# Interface substitutions in a minibinder against a rattlesnake metalloproteinase

The starting design was a 73-residue helical minibinder, modelled against the peptidase M12B domain of zinc metalloproteinase-disintegrin-like 3a from Crotalus adamanteus. No design was made or assayed, so all structures and binding effects are predictions.

Target sequence: RYVELVIVADHGMFTKYNRNLTEVKTWVYEIVNTLNEIYRYLYIRVALVGLEIWSDGDLSNVTLSSGNTLDSFGEWRKRDLLRRKRHDNAQLLTAIDFSGNTIGRASIANMCDPKYSTGIVQDHSPINLLVAVTMAHEMGHNLGLHHDGKSCTCGDYICIMNATLSHQHSKYFSNCSYNQYWDYINTYTPKCILNEP

Starting design: MDEDFVQSIQILFALIGILKEMSEEEALEYAESFRPYMSDEEFEELKKAIRRAFREDSKLFKALLRGEELKLE

Predicted structure:
């Protein structure tokens, strides 16, 4: 299985990294390397097929409301990005500080959908791994994964689909996530991830 | 082992920065004690992570200080 991913770094990201395109790119490439380590457990390869940096201002509405930000990003992705570049999933990486202690949001079980195969991720930590885990979590929602319950385990670690972020968050999916992914694939068969690049 | 170990060291230094346990310069000096346990590339990334931890706000560690949790929605 392949997820052809576009990451969009918003204008806030561009300014946060001193308007330095190389610095933003390096940060994102490290995230994608970690995504591939995480998703190996589900036999998924993540291909970064585009990186768009909004150096001249945001192209969708980025607000303190994670819900509104996700909705606006999904609509822009459907109307604009998807028409310019074939891809399966898009993730917004934003420097905004979402309200309500929220650091990411995505819709569940909508991989390949023109609007809803999207997630949003706050650049909330100077530790790249913690931002990468956040993005893996949101993409997991797009792939049909729900939050882990108390019976879900990945050994003695905090698993990717835990409902809250831990500074000790691991790179491992739980047994629940593994089963939920295969249930999603068998039920919905999201065709866009079945192709080889 | 070595990626989990390096990650743990990066988290340690982020906590040190938030808790104001030492200055950035003291933290970079202390980090030298970990150099034998990682590659040159890993050590350079550790130093970058330390500098970021002292200069950027960490939403997670601020929440930890307040007894709050960050939501993955």
């Amino acid at each position: 299985r392949y997820v052809e991913l576009v990451i969009v770094a918003d204008h806030g990201m561009f300014t946060k990294y001193n308007r330095n395109l190389t610095e933003v790119k390096t940060w994102v490439y490290e995230i994608v390397n970690t995504l591939n380590e995480i998703y190996r457990y589900l036999y998924i390869r993540v291909a970064l097929v585009g990186l768009e940096i909004w150096s001249d201002g945001d192209l969708s509405n980025v607000t303190l409301s994670s819900g509104n930000t996700l909705d606006s990003f999904g609509e822009w992705r459907k109307r604009d990005l998807l028409r310019r570049k074939r891809h399966d999933n898009a993730q917004l990486l934003t420097a905004i500080d979402f309200s309500g202690n929220t650091i990411g949001r995505a819709s569940i079980a909508n991989m390949c959908d023109p609007k809803y195969s999207t997630g949003i991720v706050q650049d909330h930590s100077p530790i790249n791994l913690l931002v990468a885990v956040t993005m893996a979590h949101e993409m997991g929602h797009n792939l049909g994964l729900h939050h882990d319950g108390k019976s879900c385990t990945c050994g003695d670690y905090i698993c990717i689909m835990n409902a809250t972020l831990s500074h000790q968050h691991s790179k491992y999916f739980s047994n629940c996530s593994y089963n939920q992914y295969w249930d999603y694939i068998n039920t919905y068969t999201p065709k866009c991830i079945l192709n080889e690049p | 082992m070595d990626e989990d170990f390096v990650q743990s060291i990066q988290i340690l230094f982020a906590l040190i920065g938030i808790l104001k346990e030492m200055s950035e310069e003291e933290a970079l000096e202390y980090a030298e004690s970990f150099r034998p346990y990682m590659s040159d590339e890993e050590f350079e990334e550790l130093k970058k992570a330390i500098r970021r931890a002292f200069r950027e706000d960490s939403k997670l560690f601020k929440a930890l200080l307040r007894g709050e949790e960050l939501k993955l929605e």

The binder's C-terminal tail, residues 70 to 73, formed backbone hydrogen bonds with target N101, I103, G104, A163 and L165. On binder helix 4, K59 formed a salt bridge with target D97, while L60 lay against target L165 and H167. Helix 1 rested I11 and A14 on target I127, and helix 3 placed R52 against target W27 and P126. Each variant was built from and compared with the incumbent, the best design up to that point.

## The loop after helix 3 and the tail

The first variant combined Q7L, I18V and E56I, and predicted binding improved. Binder E56 had formed a salt bridge with target K16, whereas I56 packed against K16 and Y17, whose aliphatic stem and aromatic ring can suit a nonpolar partner. Binder L7 still touched target L129 but gave up glutamine's hydrogen bond to the backbone of target H169. Position 18 lay outside the interface. No substitution could be credited alone, and all three were carried forward.

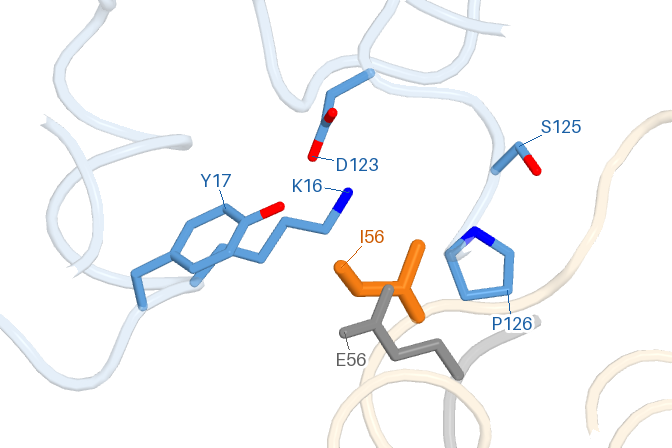
E56I is shown near target K16, Y17 and P126, with the old side chain gray, the new one orange and target residues blue. Dashes in these pictures mark polar contacts in a single prediction; the discussion ignores those that don't recur across predictions.

L7Q, I56L and L60P together were predicted to impair binding, and the incumbent stood. Binder L56 kept the contacts with target K16 and Y17, but Q7 lost target L129. In a shifted pose, binder P60 met target D97 and H124 instead of L165 and H167. Proline lacks leucine's reach and a backbone NH, and either difference may have unsettled helix 4.

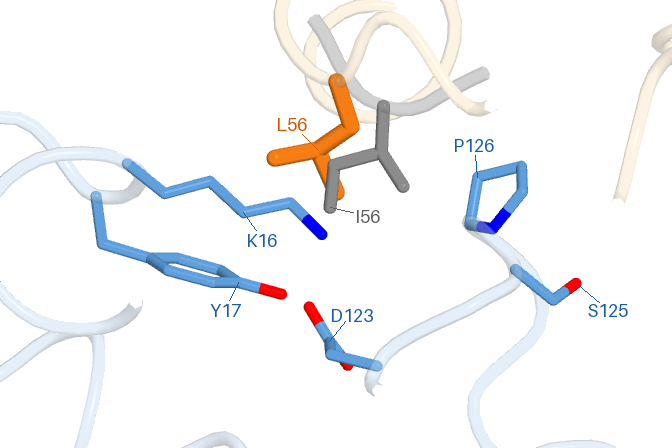
I56L is shown with target K16, Y17 and P126.

With I9L, L12Q and L72F, the modelled interface improved. Binder L72 had nestled among target I103, T134, H137, T164 and L165. Phenylalanine kept those neighbours and added packing with target A163 and H169, although a backbone hydrogen bond to target H147 was lost. Since positions 9 and 12 made no lasting target contact, fuller occupation of this pocket was the likeliest explanation. This variant became the incumbent.

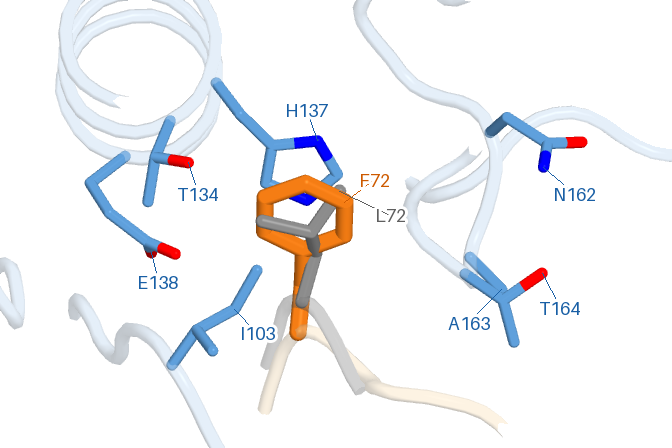
L72F is shown among target I103, T134, H137 and A163.

## Helix 3 and the surface around target I127

L15V, E45R and A49S were predicted to destabilize the complex strongly. Binder R45 removed a like-charge approach to target E30 but found no steady partner, and V15 had none either. Unlike alanine, binder S49 grazed target P126 and I127. Elsewhere, binder A14 left target I127, and binder R55 lost its salt bridge with target E23. A hydroxyl beside this nonpolar patch, or altered internal packing around V15, may have disturbed the helices.

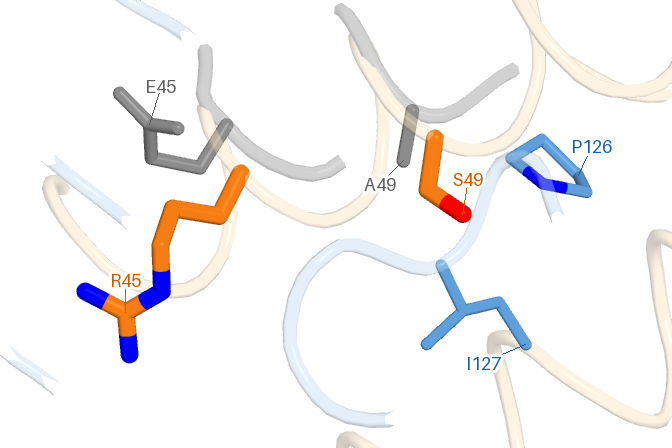
A49S and E45R are shown with target P126 and I127.

Predicted binding was reduced by Y37L, A49S and F54Y. Binder S49 again brushed target P126 and I127, while positions 37 and 54 stayed out of contact. Binder K48 and R52 gained salt bridges with target E30, but these apparently did not offset the departure of binder I11 and A14 from target I127.

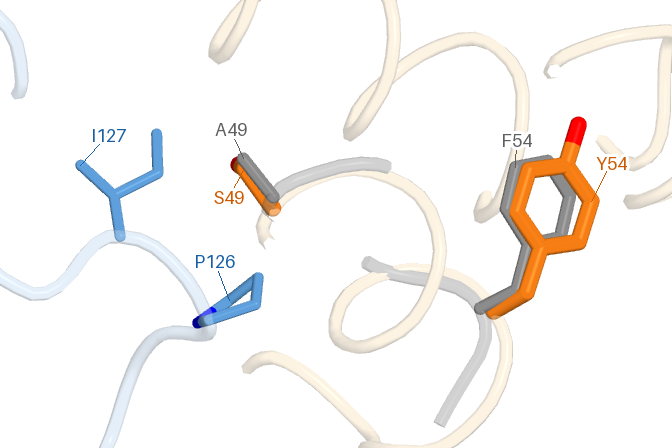
A49S and F54Y are shown with target P126 and I127.

E3D, E45R, A49S and L65D left predicted binding essentially unchanged, and the incumbent was retained. The binder moved, allowing its S49 to hydrogen-bond to the backbone of target P126, its D3 to reach target Y157 and its R45 to meet target L129. Position 65 remained unengaged. The new contacts may have balanced the packing lost by binder L7, I11 and A14.

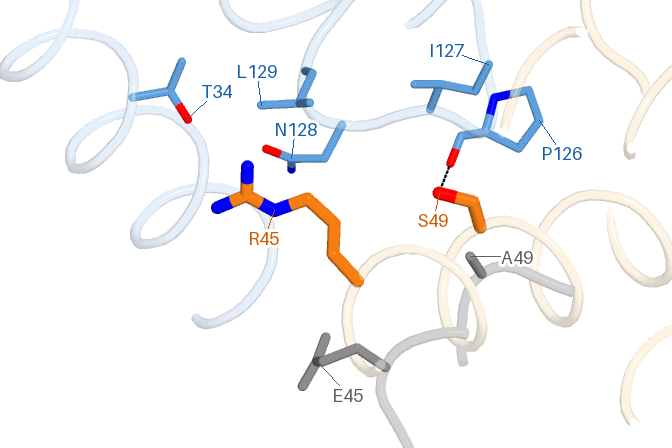
A49S and E45R are shown with target P126, I127 and L129.

When A49S was combined with F54Y and L65D, the modelled interface deteriorated sharply. Of these residues, only S49 reached the target, lightly touching P126 and I127, so direct contacts explained little. Binder L7 and Q10 replaced I11 and A14 on target I127. Every S49 variant lost the A14 contact, but their outcomes differed and none isolated the serine.

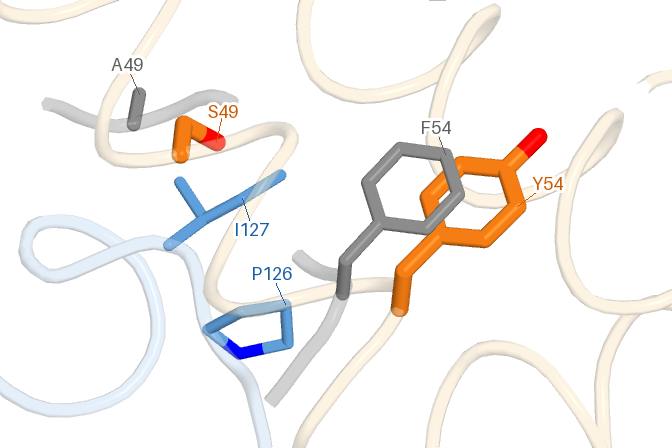
A49S and F54Y appear alongside target P126 and I127.

## Helices 1 and 4 and the interface rim

L7M, Q10V and K59Q greatly reduced predicted binding. Binder K59 had paired with target D97, hydrogen-bonded to the backbone of target F98 and T102, and packed along target N101 and I103. Glutamine still hydrogen-bonded to target D97 and Q122, but the salt bridge, the bonds to F98 and T102, and the packing disappeared. Binder M7 and V10 both packed against target I127, while I11 and A14 left it. The changes suggested that lysine's length and charge mattered.

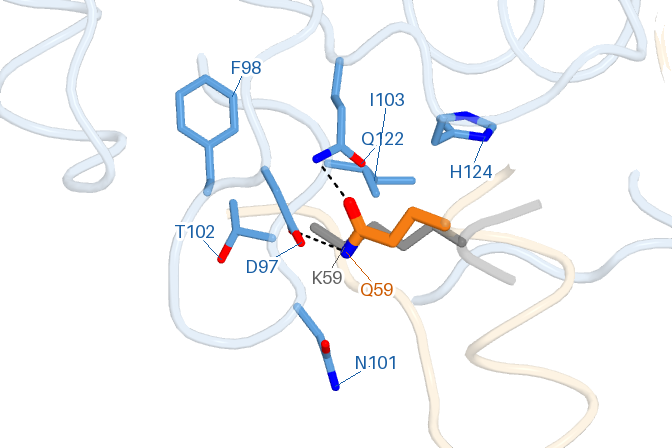
K59Q is shown among target D97, F98, T102 and Q122.

A variant carrying V18P, I56L, L60T and F72L was predicted to impair binding severely. Binder T60 exchanged leucine's packing on target L165 and H167 for hydrogen bonds with target H124. Binder L72 lost the ring's packing with target A163 and H169, while L56 kept target K16 and Y17 but not P126. Binder P18 made no target contact, though proline could have distorted helix 1.

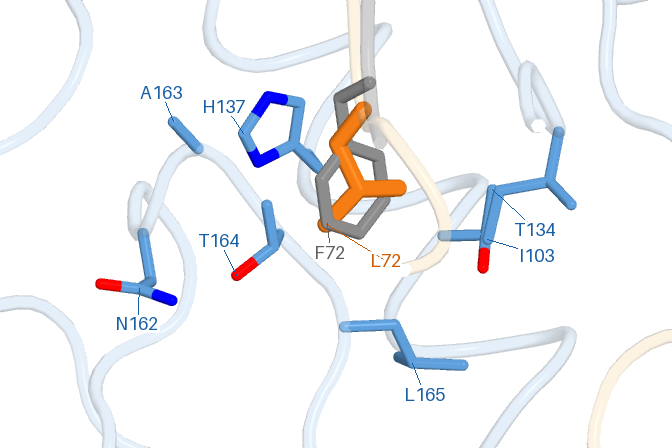
F72L is shown among target I103, H137, A163 and L165.

E3D, E45R, K48R and E69S were predicted to stabilize the complex slightly, and all four entered the incumbent. Binder S69 lay against target T164, as glutamate had, and D3, R45 and R48 had no persistent partners. Binder R52 lost a hydrogen bond to the backbone of target P126. Relief of repulsion between binder E45 and target E30 may have contributed, although E45R had brought no net gain in earlier combinations.

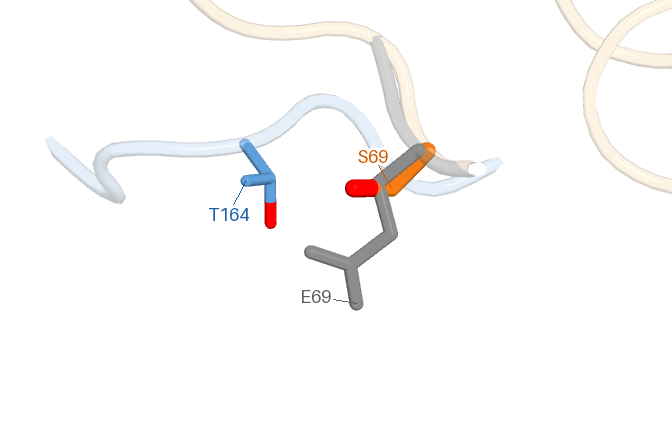
E69S is shown beside target T164.

The substitutions I11V, L60A and K71I caused a large drop in predicted binding. Binder V11 no longer reached target I127 or H167, and A60 lost target L165 and H167, only skimming other residues. Binder I71 preserved the backbone hydrogen bonds with target N101 and I103. Shortening the two hydrophobic side chains therefore seemed the more probable cause.

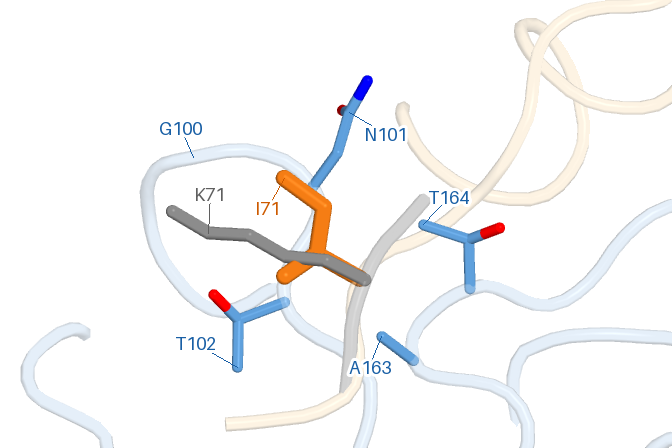
K71I is shown with target N101, T102 and T164.

## The segment from helix 3 to the C terminus

The modelled interface deteriorated with A14E, A49I and I56V. Binder E14 lost alanine's contact with target I127, and binder L7 and I11 also disengaged, consistent with a carboxylate being poorly suited to that nonpolar surface. Binder V56 retained target K16 and added S125 and P126, whereas I49 made no stable contact.

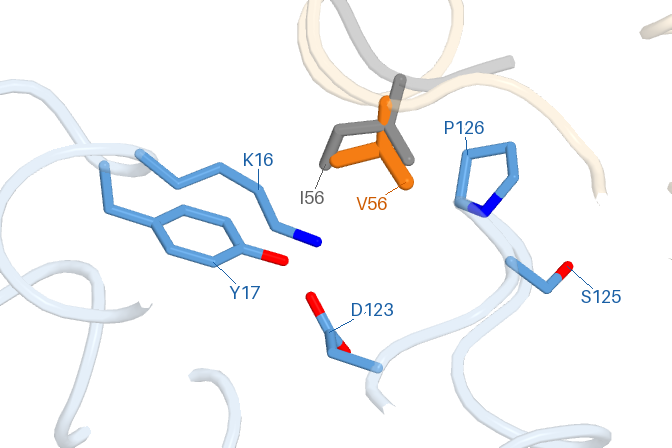
I56V is shown with target K16, S125 and P126.

S39T, L60D and F72L were predicted to destabilize the complex markedly. Binder D60 abandoned target L165 and H167 and, despite a hydrogen bond to target Q122, sat near the like charge of target D97. The pose shifted, and binder L7 and I11 lost their packing. Binder L72 no longer packed against target A163, and position 39 stayed out of contact. Replacing a hydrophobic contact with repulsion at position 60 plausibly contributed.

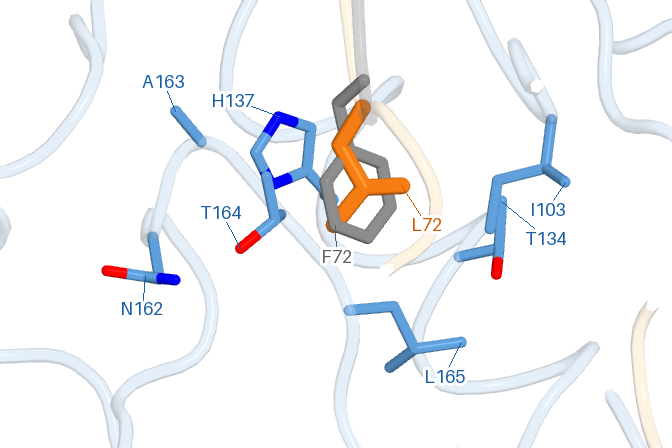
F72L is shown with target T134, H137, A163 and T164.

For R55K, K59T and F72W, predicted binding was greatly reduced. The complex could not be modelled reliably, so no new contacts could explain the result. Threonine lacks the charge with which binder K59 engaged target D97, and tryptophan might have overfilled the pocket, but both ideas remained conjecture. Whether binder K55 could preserve the salt bridge with target E23 was unresolved.

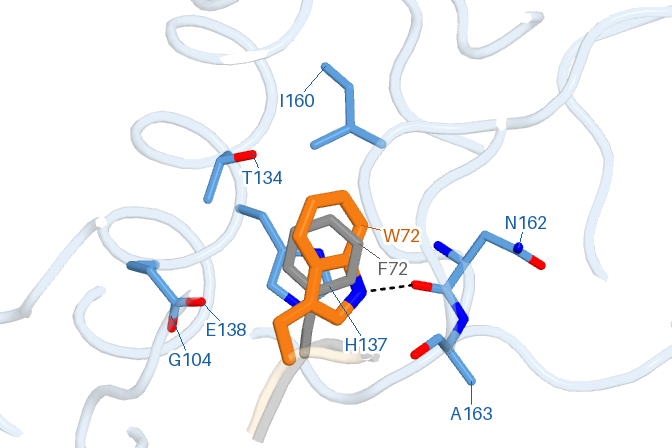
F72W is shown with target T134, H137, E138 and A163.

R48K, I56D and K71L were predicted to impair binding substantially. Binder D56 scarcely touched target K16, on which isoleucine had packed, and formed no salt bridge despite its charge. Binder L71 kept its backbone bonds and added packing with target N101, while K48 grazed target T26. Binder I11 and A14 left target I127, and R55 left target E23. Lost packing at position 56 may have loosened the neighbouring helices.

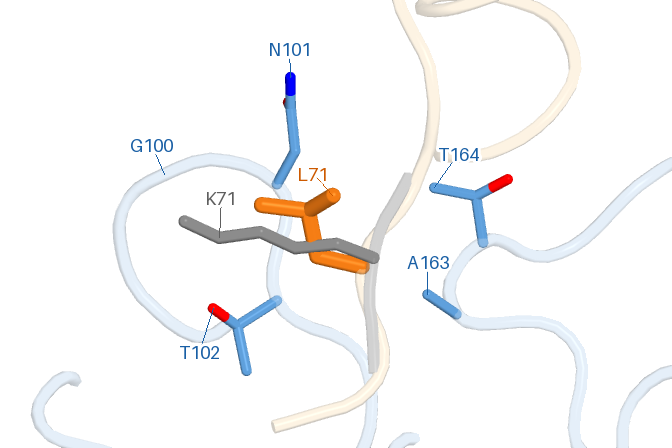
K71L is shown with target G100, N101 and T102.

## The whole interface

The best design carried E3D, Q7L, I9L, L12Q, I18V, E45R, K48R, E56I, E69S and L72F. Its predicted binding was much improved over the start, and its interface was modelled with moderate confidence.

Final design: MDDDFVLSLQIQFALIGVLKEMSEEEALEYAESFRPYMSDEEFERLKRAIRRAFRIDSKLFKALLRGESLKFE

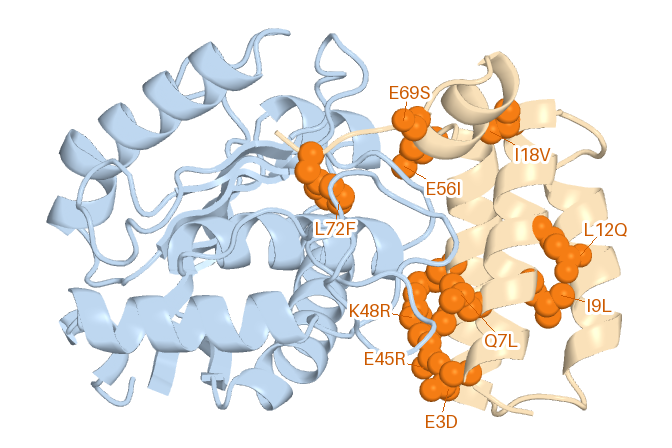
The final complex is shown with the target pale blue, the binder pale orange and side chains that differ from the start as orange spheres.

Because substitutions always came in groups, preferences at single positions remained inferences. The predictions favored a binder tail held by backbone hydrogen bonds, with phenylalanine at position 72 among target I103, T134, H137 and A163. They also favored lysine at binder position 59 against target D97, leucine at 60 against target L165 and H167, and isoleucine at 56 against target K16. On helix 1, they preferred a nonpolar face of L7, I11 and A14 covering target L129 and I127.

The predictions argued against shorter, uncharged residues at binder position 59, proline or small or polar residues at 60, a shorter side chain at 11, and acidic residues at 14 or 56. Serine at 49, aliphatic residues at 71 and tryptophan at 72 never appeared in an improved variant. New peripheral contacts at best broke even when binder I11 or A14 lost its hold on target I127.